# A nanobody against a YCII-related domain

An arginine projects from a helix of the target, a YCII-related domain-containing protein, placing a positive charge beside a stretch of hydrophobic side chains. The binder set against this site was a nanobody (VHH). All structures here were computed, and each verdict on binding was a prediction drawn from a modeled interface, not a measurement.

Target sequence: MTQYLLSVNQPDGPPPPSVDLGKVMRDVNVVIAEMKASGAWVFNGGLHPASTATVLRLQAGDVLITDGPYAEGKEHVGGLCIINAPDLDAALEWGRKLARAISLPIEVRPFQEEAED

Starting nanobody: QVQLQESGGGLVQAGGSLRLSCATSTHISDINFFAWFRQAPGKEREFVAVLATTFSLTDYANSVKNRFTISRDNAKNTVYLQMNSLKPEDTAVYYCAAADDVDNSRDPDEYDNWGQGTQVTVSS

The two are predicted to dock like this:
Amino acid sequence: MTQYLLSVNQPDGPPPPSVDLGKVMRDVNVVIAEMKASGAWVFNGGLHPASTATVLRLQAGDVLITDGPYAEGKEHVGGLCIINAPDLDAALEWGRKLARAISLPIEVRPFQEEAED
Amino acid sequence: QVQLQESGGGLVQAGGSLRLSCATSTHISDINFFAWFRQAPGKEREFVAVLATTFSLTDYANSVKNRFTISRDNAKNTVYLQMNSLKPEDTAVYYCAAADDVDNSRDPDEYDNWGQGTQVTVSS
């Protein structure tokens, strides 16, 4: 079993007119319930907008604090889910279900494994 | 039935900020959708923002996007609307609404529980 991060990327613009939060949330809740029933679910959460982020950087021996997101751009991570899966193919199947439900790009990345032996 | 009570309205100059609060009678996690609507005199009630609680997804009217933020505090059973860069066009009575399920989250007819409203007035 390896942990995988499923990141939901949100554009800064409005959602497509054909997509409504009522249907999205019903479909997302079904996927989350399936994850939990199978034992794959570890955590999920939504983030506040990227404009609420704060960045800390080391500069010349000092830690400087600046408002706003680290990455420049029009899309940011808006939510995430962490799952256990036996391999990447199984994790990608969860990613497909979530992408269909939320109609937003899903990035799937494995966590580094613990040292064996 | 969930009871909703808005507060935090008032008079503010253009460019200013206000935070509206919507206190709920039940745990926020027991309700799937919270929304803010507003109504100016002689106009229909219009959508402002919605929060879907399970995954904290939000949607905003184009007129308020990037200026208003809907949020929640589960410990206080309160939903907020942070309003920044206020304009005279934002003058209205603001209503908090709740629903367990919606087919169109922007449609006020989908919401069964409403607060009494709080007045926001933005002067130039």
């Amino acid at each position: 079993m390896t942990q995988y991060l499923l990141s939901v990327n949100q554009p800064d613009g409005p959602p497509p007119p054909s997509v409504d939060l009522g249907k999205v949330m019903r479909d997302v809740n079904v996927v989350i319930a399936e994850m939990k029933a199978s034992g794959a679910w570890v955590f999920n959460g939504g983030l506040h907008p990227a404009s609420t982020a704060t960045v800390l950087r080391l500069q010349a021996g000092d830690v400087l604090i600046t408002d706003g997101p680290y990455a420049e751009g029009k899309e940011h991570v808006g939510g995430l889910c962490i799952i256990n899966a036996p391999d990447l193919d199984a994790a990608l199947e969860w990613g497909r279900k979530l992408a269909r439900a939320i109609s937003l790009p899903i990035e799937v990345r494995p966590f580094q494994e613990e040292a064996e032996d | 039935q969930v009871q909703l009570q808005e507060s935090g309205g008032g008079l503010v100059q253009a460019g200013g900020s206000l935070r509206l609060s919507c206190a709920t009678s039940t745990h926020i996690s027991d309700i799937n959708f919270f929304a803010w609507f507003r109504q100016a005199p002689g106009k229909e009630r219009e959508f402002v923002a919605v929060l879907a609680t399970t995954f904290s997804l939000t949607d905003y009217a184009n007129s308020v996007k990037n200026r208003f933020t809907i949020s929640r505090d589960n410990a206080k059973n309160t939903v907020y609307l942070q309003m920044n860069s206020l304009k005279p066009e934002d003058t209205a009575v603001y209503y908090c609404a709740a629903a367990d399920d919606v087919d169109n989250s922007r449609d006020p007819d989908e919401y069964d529980n409403w607060g009494q409203g709080t007045q926001v007035t933005v002067s130039s």

Numbering runs sequentially along each chain, not by an antibody scheme. Each design made swaps in the baseline, meaning the best binder so far, and only swaps that produced a new baseline were carried forward.

## The helix face and its surroundings

The first design combined Phe33Tyr in CDR1 with Val102Ala in CDR3. Phe33 had rested on the target's Leu21, Gly22 and Met25, while Val102 made a backbone hydrogen bond to target Arg26. With these swaps, predicted binding appeared diminished. No reliable pose emerged. The added hydroxyl may have suited the nonpolar patch poorly, but either swap could have been responsible.

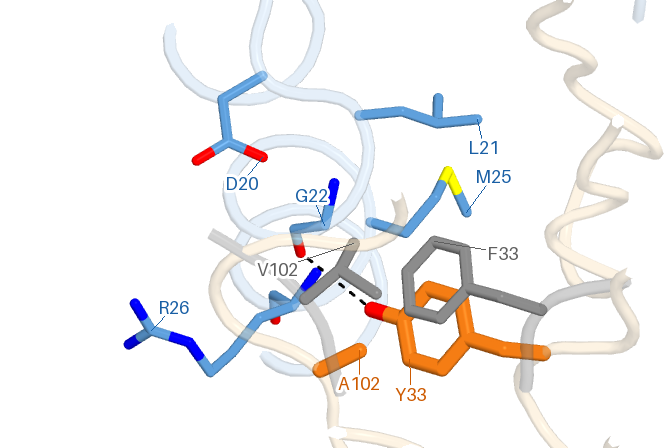
Phe33Tyr and Val102Ala near target Leu21, Met25 and Arg26, with old side chains gray, new ones orange and target residues blue. The close-ups each come from a single predicted structure, whose polar contacts are dashed; only those that persist from model to model count as bonds in the text.

Thr54Ile changed a CDR2 residue lying against target Met25, and Val102Gly removed the side chain where the backbone bond to target Arg26 formed. The pair likely made a looser binder than the baseline. Its placement was uncertain. Glycine can still make backbone bonds, so any cost from it may have come through loop flexibility.

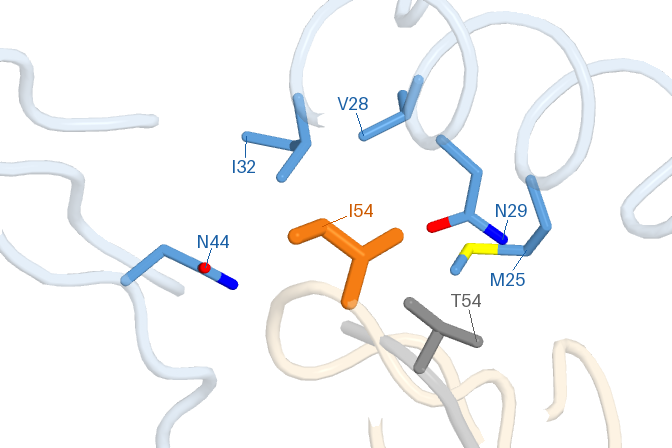
Thr54Ile beside target Met25, Val28 and Asn29.

Phe33Asn replaced the ring on target Leu21, Gly22 and Met25, while Asp103Glu lengthened a CDR3 acid salt-bridged to target Arg26. This variant was predicted to bind less tightly than the baseline. Its contacts could not be assigned, though a small polar amide would plausibly cover that patch poorly.

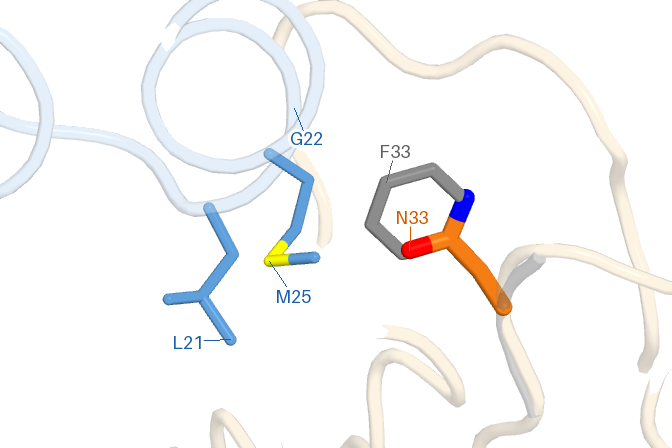
Phe33Asn, laid onto the earlier pose, with target Leu21, Gly22 and Met25.

Thr54Tyr and Val102Gln revisited the positions that met target Met25 and Arg26, respectively. In their presence, modeled binding appeared weaker, and the complex had no dependable arrangement. Both swaps removed β-branched residues that may have shaped their loops, but their effects could not be separated.

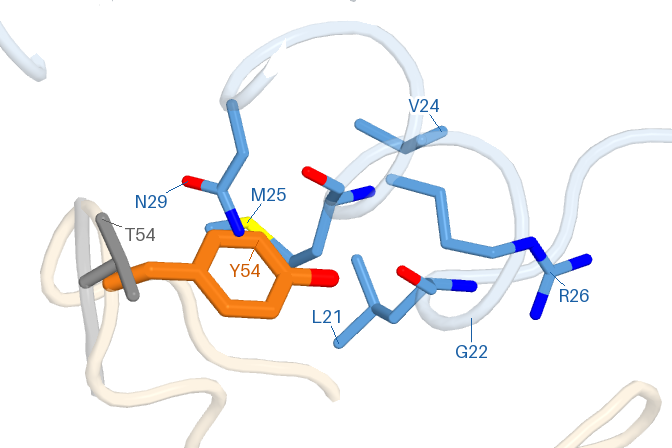
Thr54Tyr, overlaid on the earlier pose, near target Met25, Arg26 and Asn29.

## CDR3 and the edges of the site

Asp103Tyr removed the acid paired with target Arg26, and Ser105His enlarged a residue that grazed target Leu21. The binder was predicted to be neither tighter nor looser, so the baseline stood. Tyr103 brushed target Asp20, and His105 lay against Leu21. Binder Asn32 gained contact with target Met25, and binder Thr54 hydrogen-bonded to target Asn29. These gains perhaps offset losing both the salt bridge and the backbone bond from binder Val102.

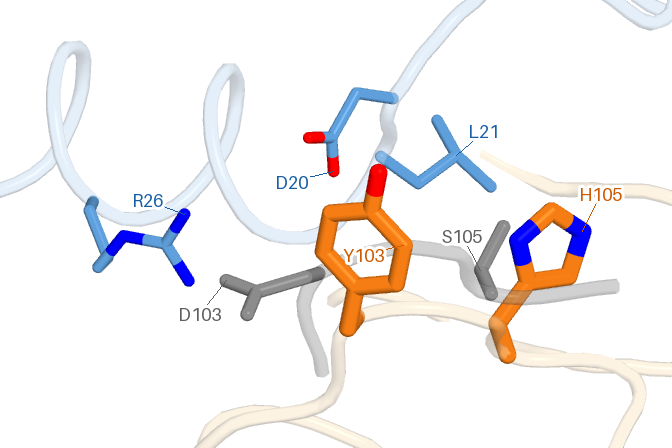
Asp103Tyr and Ser105His with target Asp20, Leu21 and Arg26.

Ser56Leu enlarged a CDR2 residue sitting on target Gly46, while Asp103Arg reversed the charge facing target Arg26. The variant was expected to bind less tightly than the baseline. No convincing pose was found. Crowding at the strand and repulsion between arginines were both plausible causes.

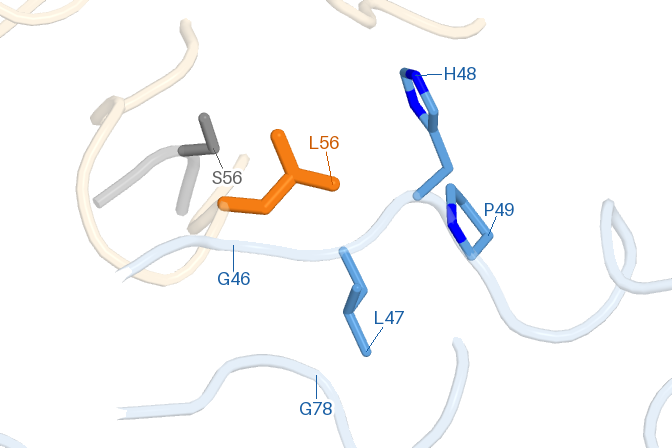
Ser56Leu near target Gly46, Leu47 and His48.

Ser105Arg came alone, at the serine that lightly touched target Leu21. With this swap, computed binding appeared reduced. The geometry was unresolved, but a long, charged side chain may have been hard to accommodate beside that leucine.

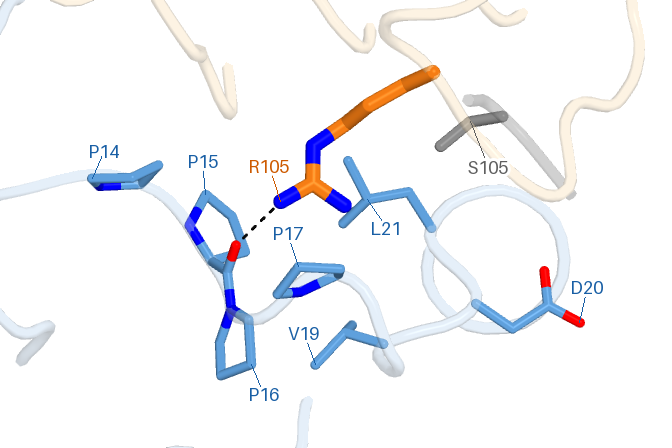
Ser105Arg with target Pro15, Asp20 and Leu21.

Asn32Asp put a charge on a CDR1 residue with no consistent target contact. It likely left predicted affinity about where it was, and it was not kept. Asp32 only skimmed target Asn29, apparently too little to matter.

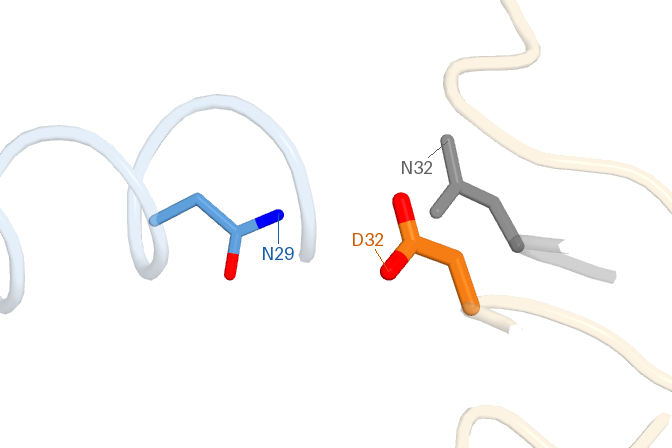
Asn32Asp beside target Asn29.

Ser56Ala removed a hydroxyl next to target Gly46, and Asn104Thr changed a CDR3 residue lacking a steady partner. This variant was predicted to bind more tightly and became the baseline. Ala56 stayed on Gly46, while Thr104 just reached target Asp20. These contacts did not explain the gain or show which swap supplied it.

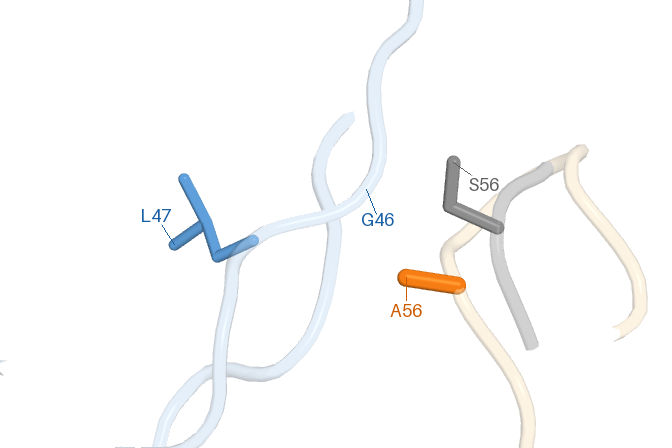
Ser56Ala against target Gly46 and Leu47.

## The pocket between helices and strands

Phe55Trp enlarged a CDR2 ring that nestled among the target's Val8, Val28, Asn44, Gly79, Leu80, Cys81, Leu98 and Ile102. In its presence, predicted binding appeared diminished. The binder could not be placed reliably. Since tryptophan is also aromatic and largely hydrophobic, the likely difficulty was its size or shape in a pocket that phenylalanine already filled.

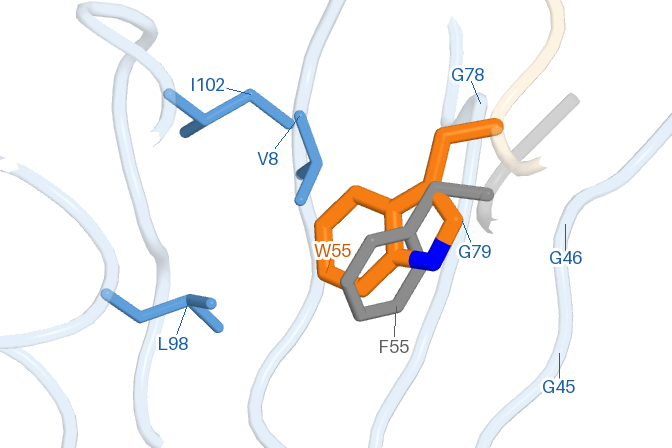
Phe55Trp among target Val8, Gly79, Leu98 and Ile102.

Phe55Ser removed that same ring, and Leu57Val shortened a neighbor resting on target Leu21 and Ile102. Together they were predicted to make a far looser binder than the baseline. No trustworthy pose remained. Serine probably left the hydrophobic pocket unfilled, and valine's shorter reach may have added to the loss.

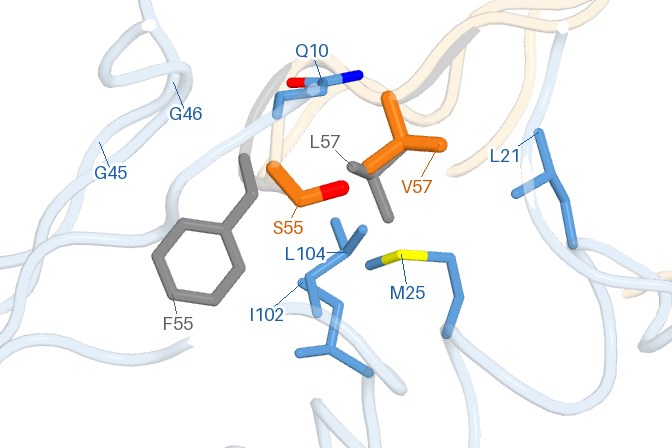
Phe55Ser and Leu57Val, laid onto the earlier pose, with target Leu21, Met25, Gly46 and Ile102.

## The helix and its neighboring loops

Phe33Leu exchanged the ring on target Leu21, Gly22 and Met25 for a smaller aliphatic side chain. The variant bound more tightly in the model and became the baseline. Leu33 kept only the Leu21 contact, but binder Asn32 gained a hydrogen bond to target Asn29, and binder Thr54 reached target Val28. Leucine perhaps let the loops settle closer without the polar groups that tyrosine and asparagine had brought.

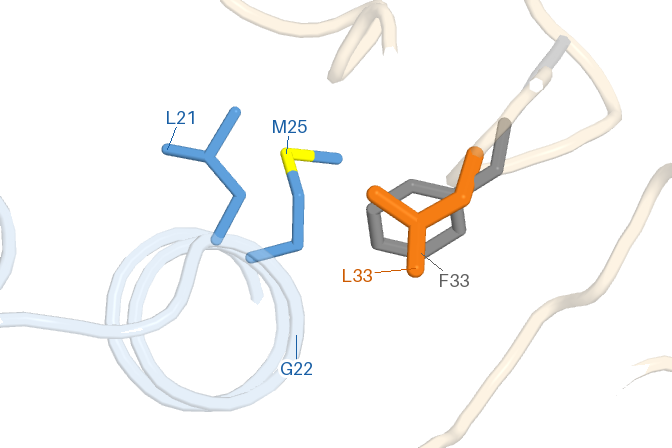
Phe33Leu against target Leu21, Gly22 and Met25.

Thr104Asp and Ser105Val both faced target Asp20. Thr104 touched it lightly, while Ser105 by now held it through backbone and side-chain hydrogen bonds. With these swaps, predicted binding appeared greatly diminished. The new contacts were uncertain, but chemistry suggested two costs: one swap set an acid beside an acid, and the other removed a hydrogen-bonding hydroxyl.

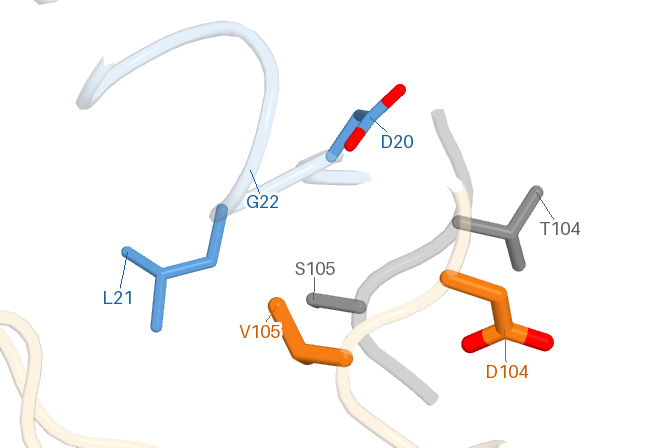
Thr104Asp and Ser105Val near target Asp20, Leu21 and Gly22.

Asn32Asp was tried again, with Ala56Ser restoring the serine at target Gly46. Asn32 now lay on target Met25 and bonded to Asn29. The pair likely made a tighter binder in the model, and both swaps were kept. Asp32 preserved those contacts, and Ser56 grazed target Gln10, Gly46 and Leu47. Binder Leu33 gained target Gly22, and binder Phe55 gained target Gly45. The aspartate, earlier without effect, may have mattered once its position was engaged, although this design did not isolate it.

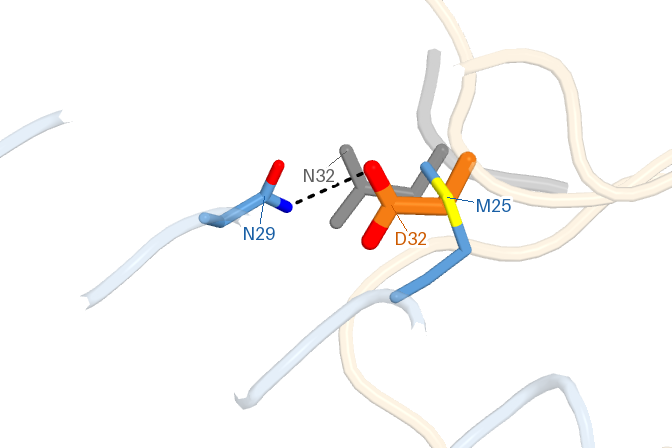
Asn32Asp with target Met25 and Asn29.

Leu57Gln changed a residue touching target Gln10, Leu21 and Ile102, while Asp103Asn neutralized the salt-bridge partner of target Arg26. This variant was predicted to bind more tightly than the baseline and replaced it. Gln57 kept Leu21 and Ile102 and traded Gln10 for target Leu104, and Asn103 hydrogen-bonded to Arg26. Glutamine's methylenes probably preserved nonpolar packing, and asparagine may have cost less to desolvate than aspartate, but neither swap could be credited alone.

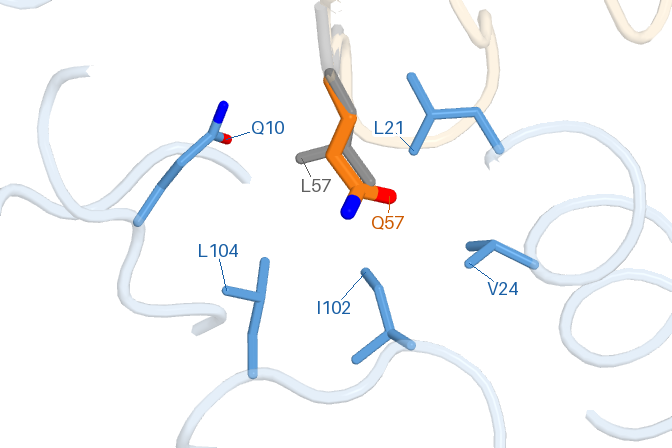
Leu57Gln among target Gln10, Leu21, Ile102 and Leu104.

## The interface as a whole

The best design carried Asn32Asp, Phe33Leu, Leu57Gln, Asp103Asn and Asn104Thr. Its predicted binding was far better than that of the start, with moderate confidence in the modeled interface.

Final nanobody: QVQLQESGGGLVQAGGSLRLSCATSTHISDIDLFAWFRQAPGKEREFVAVLATTFSQTDYANSVKNRFTISRDNAKNTVYLQMNSLKPEDTAVYYCAAADDVNTSRDPDEYDNWGQGTQVTVSS

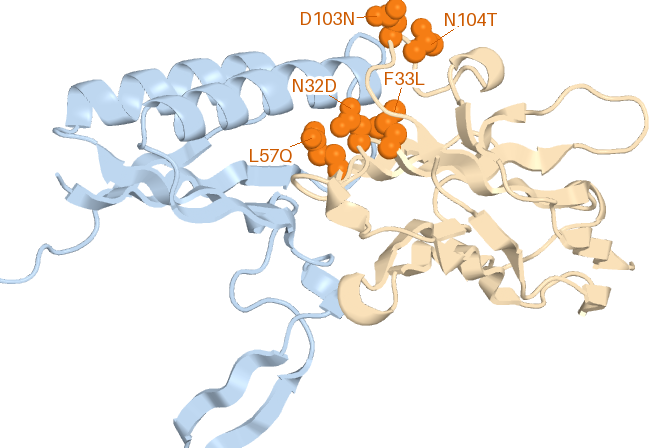
The final complex, with the target pale blue, the binder pale orange and side chains that differ from the start as orange spheres.

The predictions favored a binder anchored by Phe55 in the target's hydrophobic pocket. Along the target helix, they favored leucine at binder position 33, with the binder's compact Ala52 and Thr54 against target Met25. Position 56 did well with serine or alanine, and position 57 with a side chain long enough to span target Leu21 and Ile102.

Around this core, the favored design used short polar residues: binder Asp32 for target Asn29, binder Ser105 for target Asp20, and binder Asp101 and Asn103 for target Arg26, where a hydrogen bond served in place of a salt bridge.

The clearest things to avoid were tryptophan at binder position 55 and arginine at 105, each tested alone. The largest predicted losses came from shrinking 55 and 57 together, and from placing an acid at 104 while removing the hydroxyl at 105. Paired swaps also argued, less firmly, against polar groups at 33, bulk at 54 or 56, a positive charge at 103, and replacing the binder's Val102.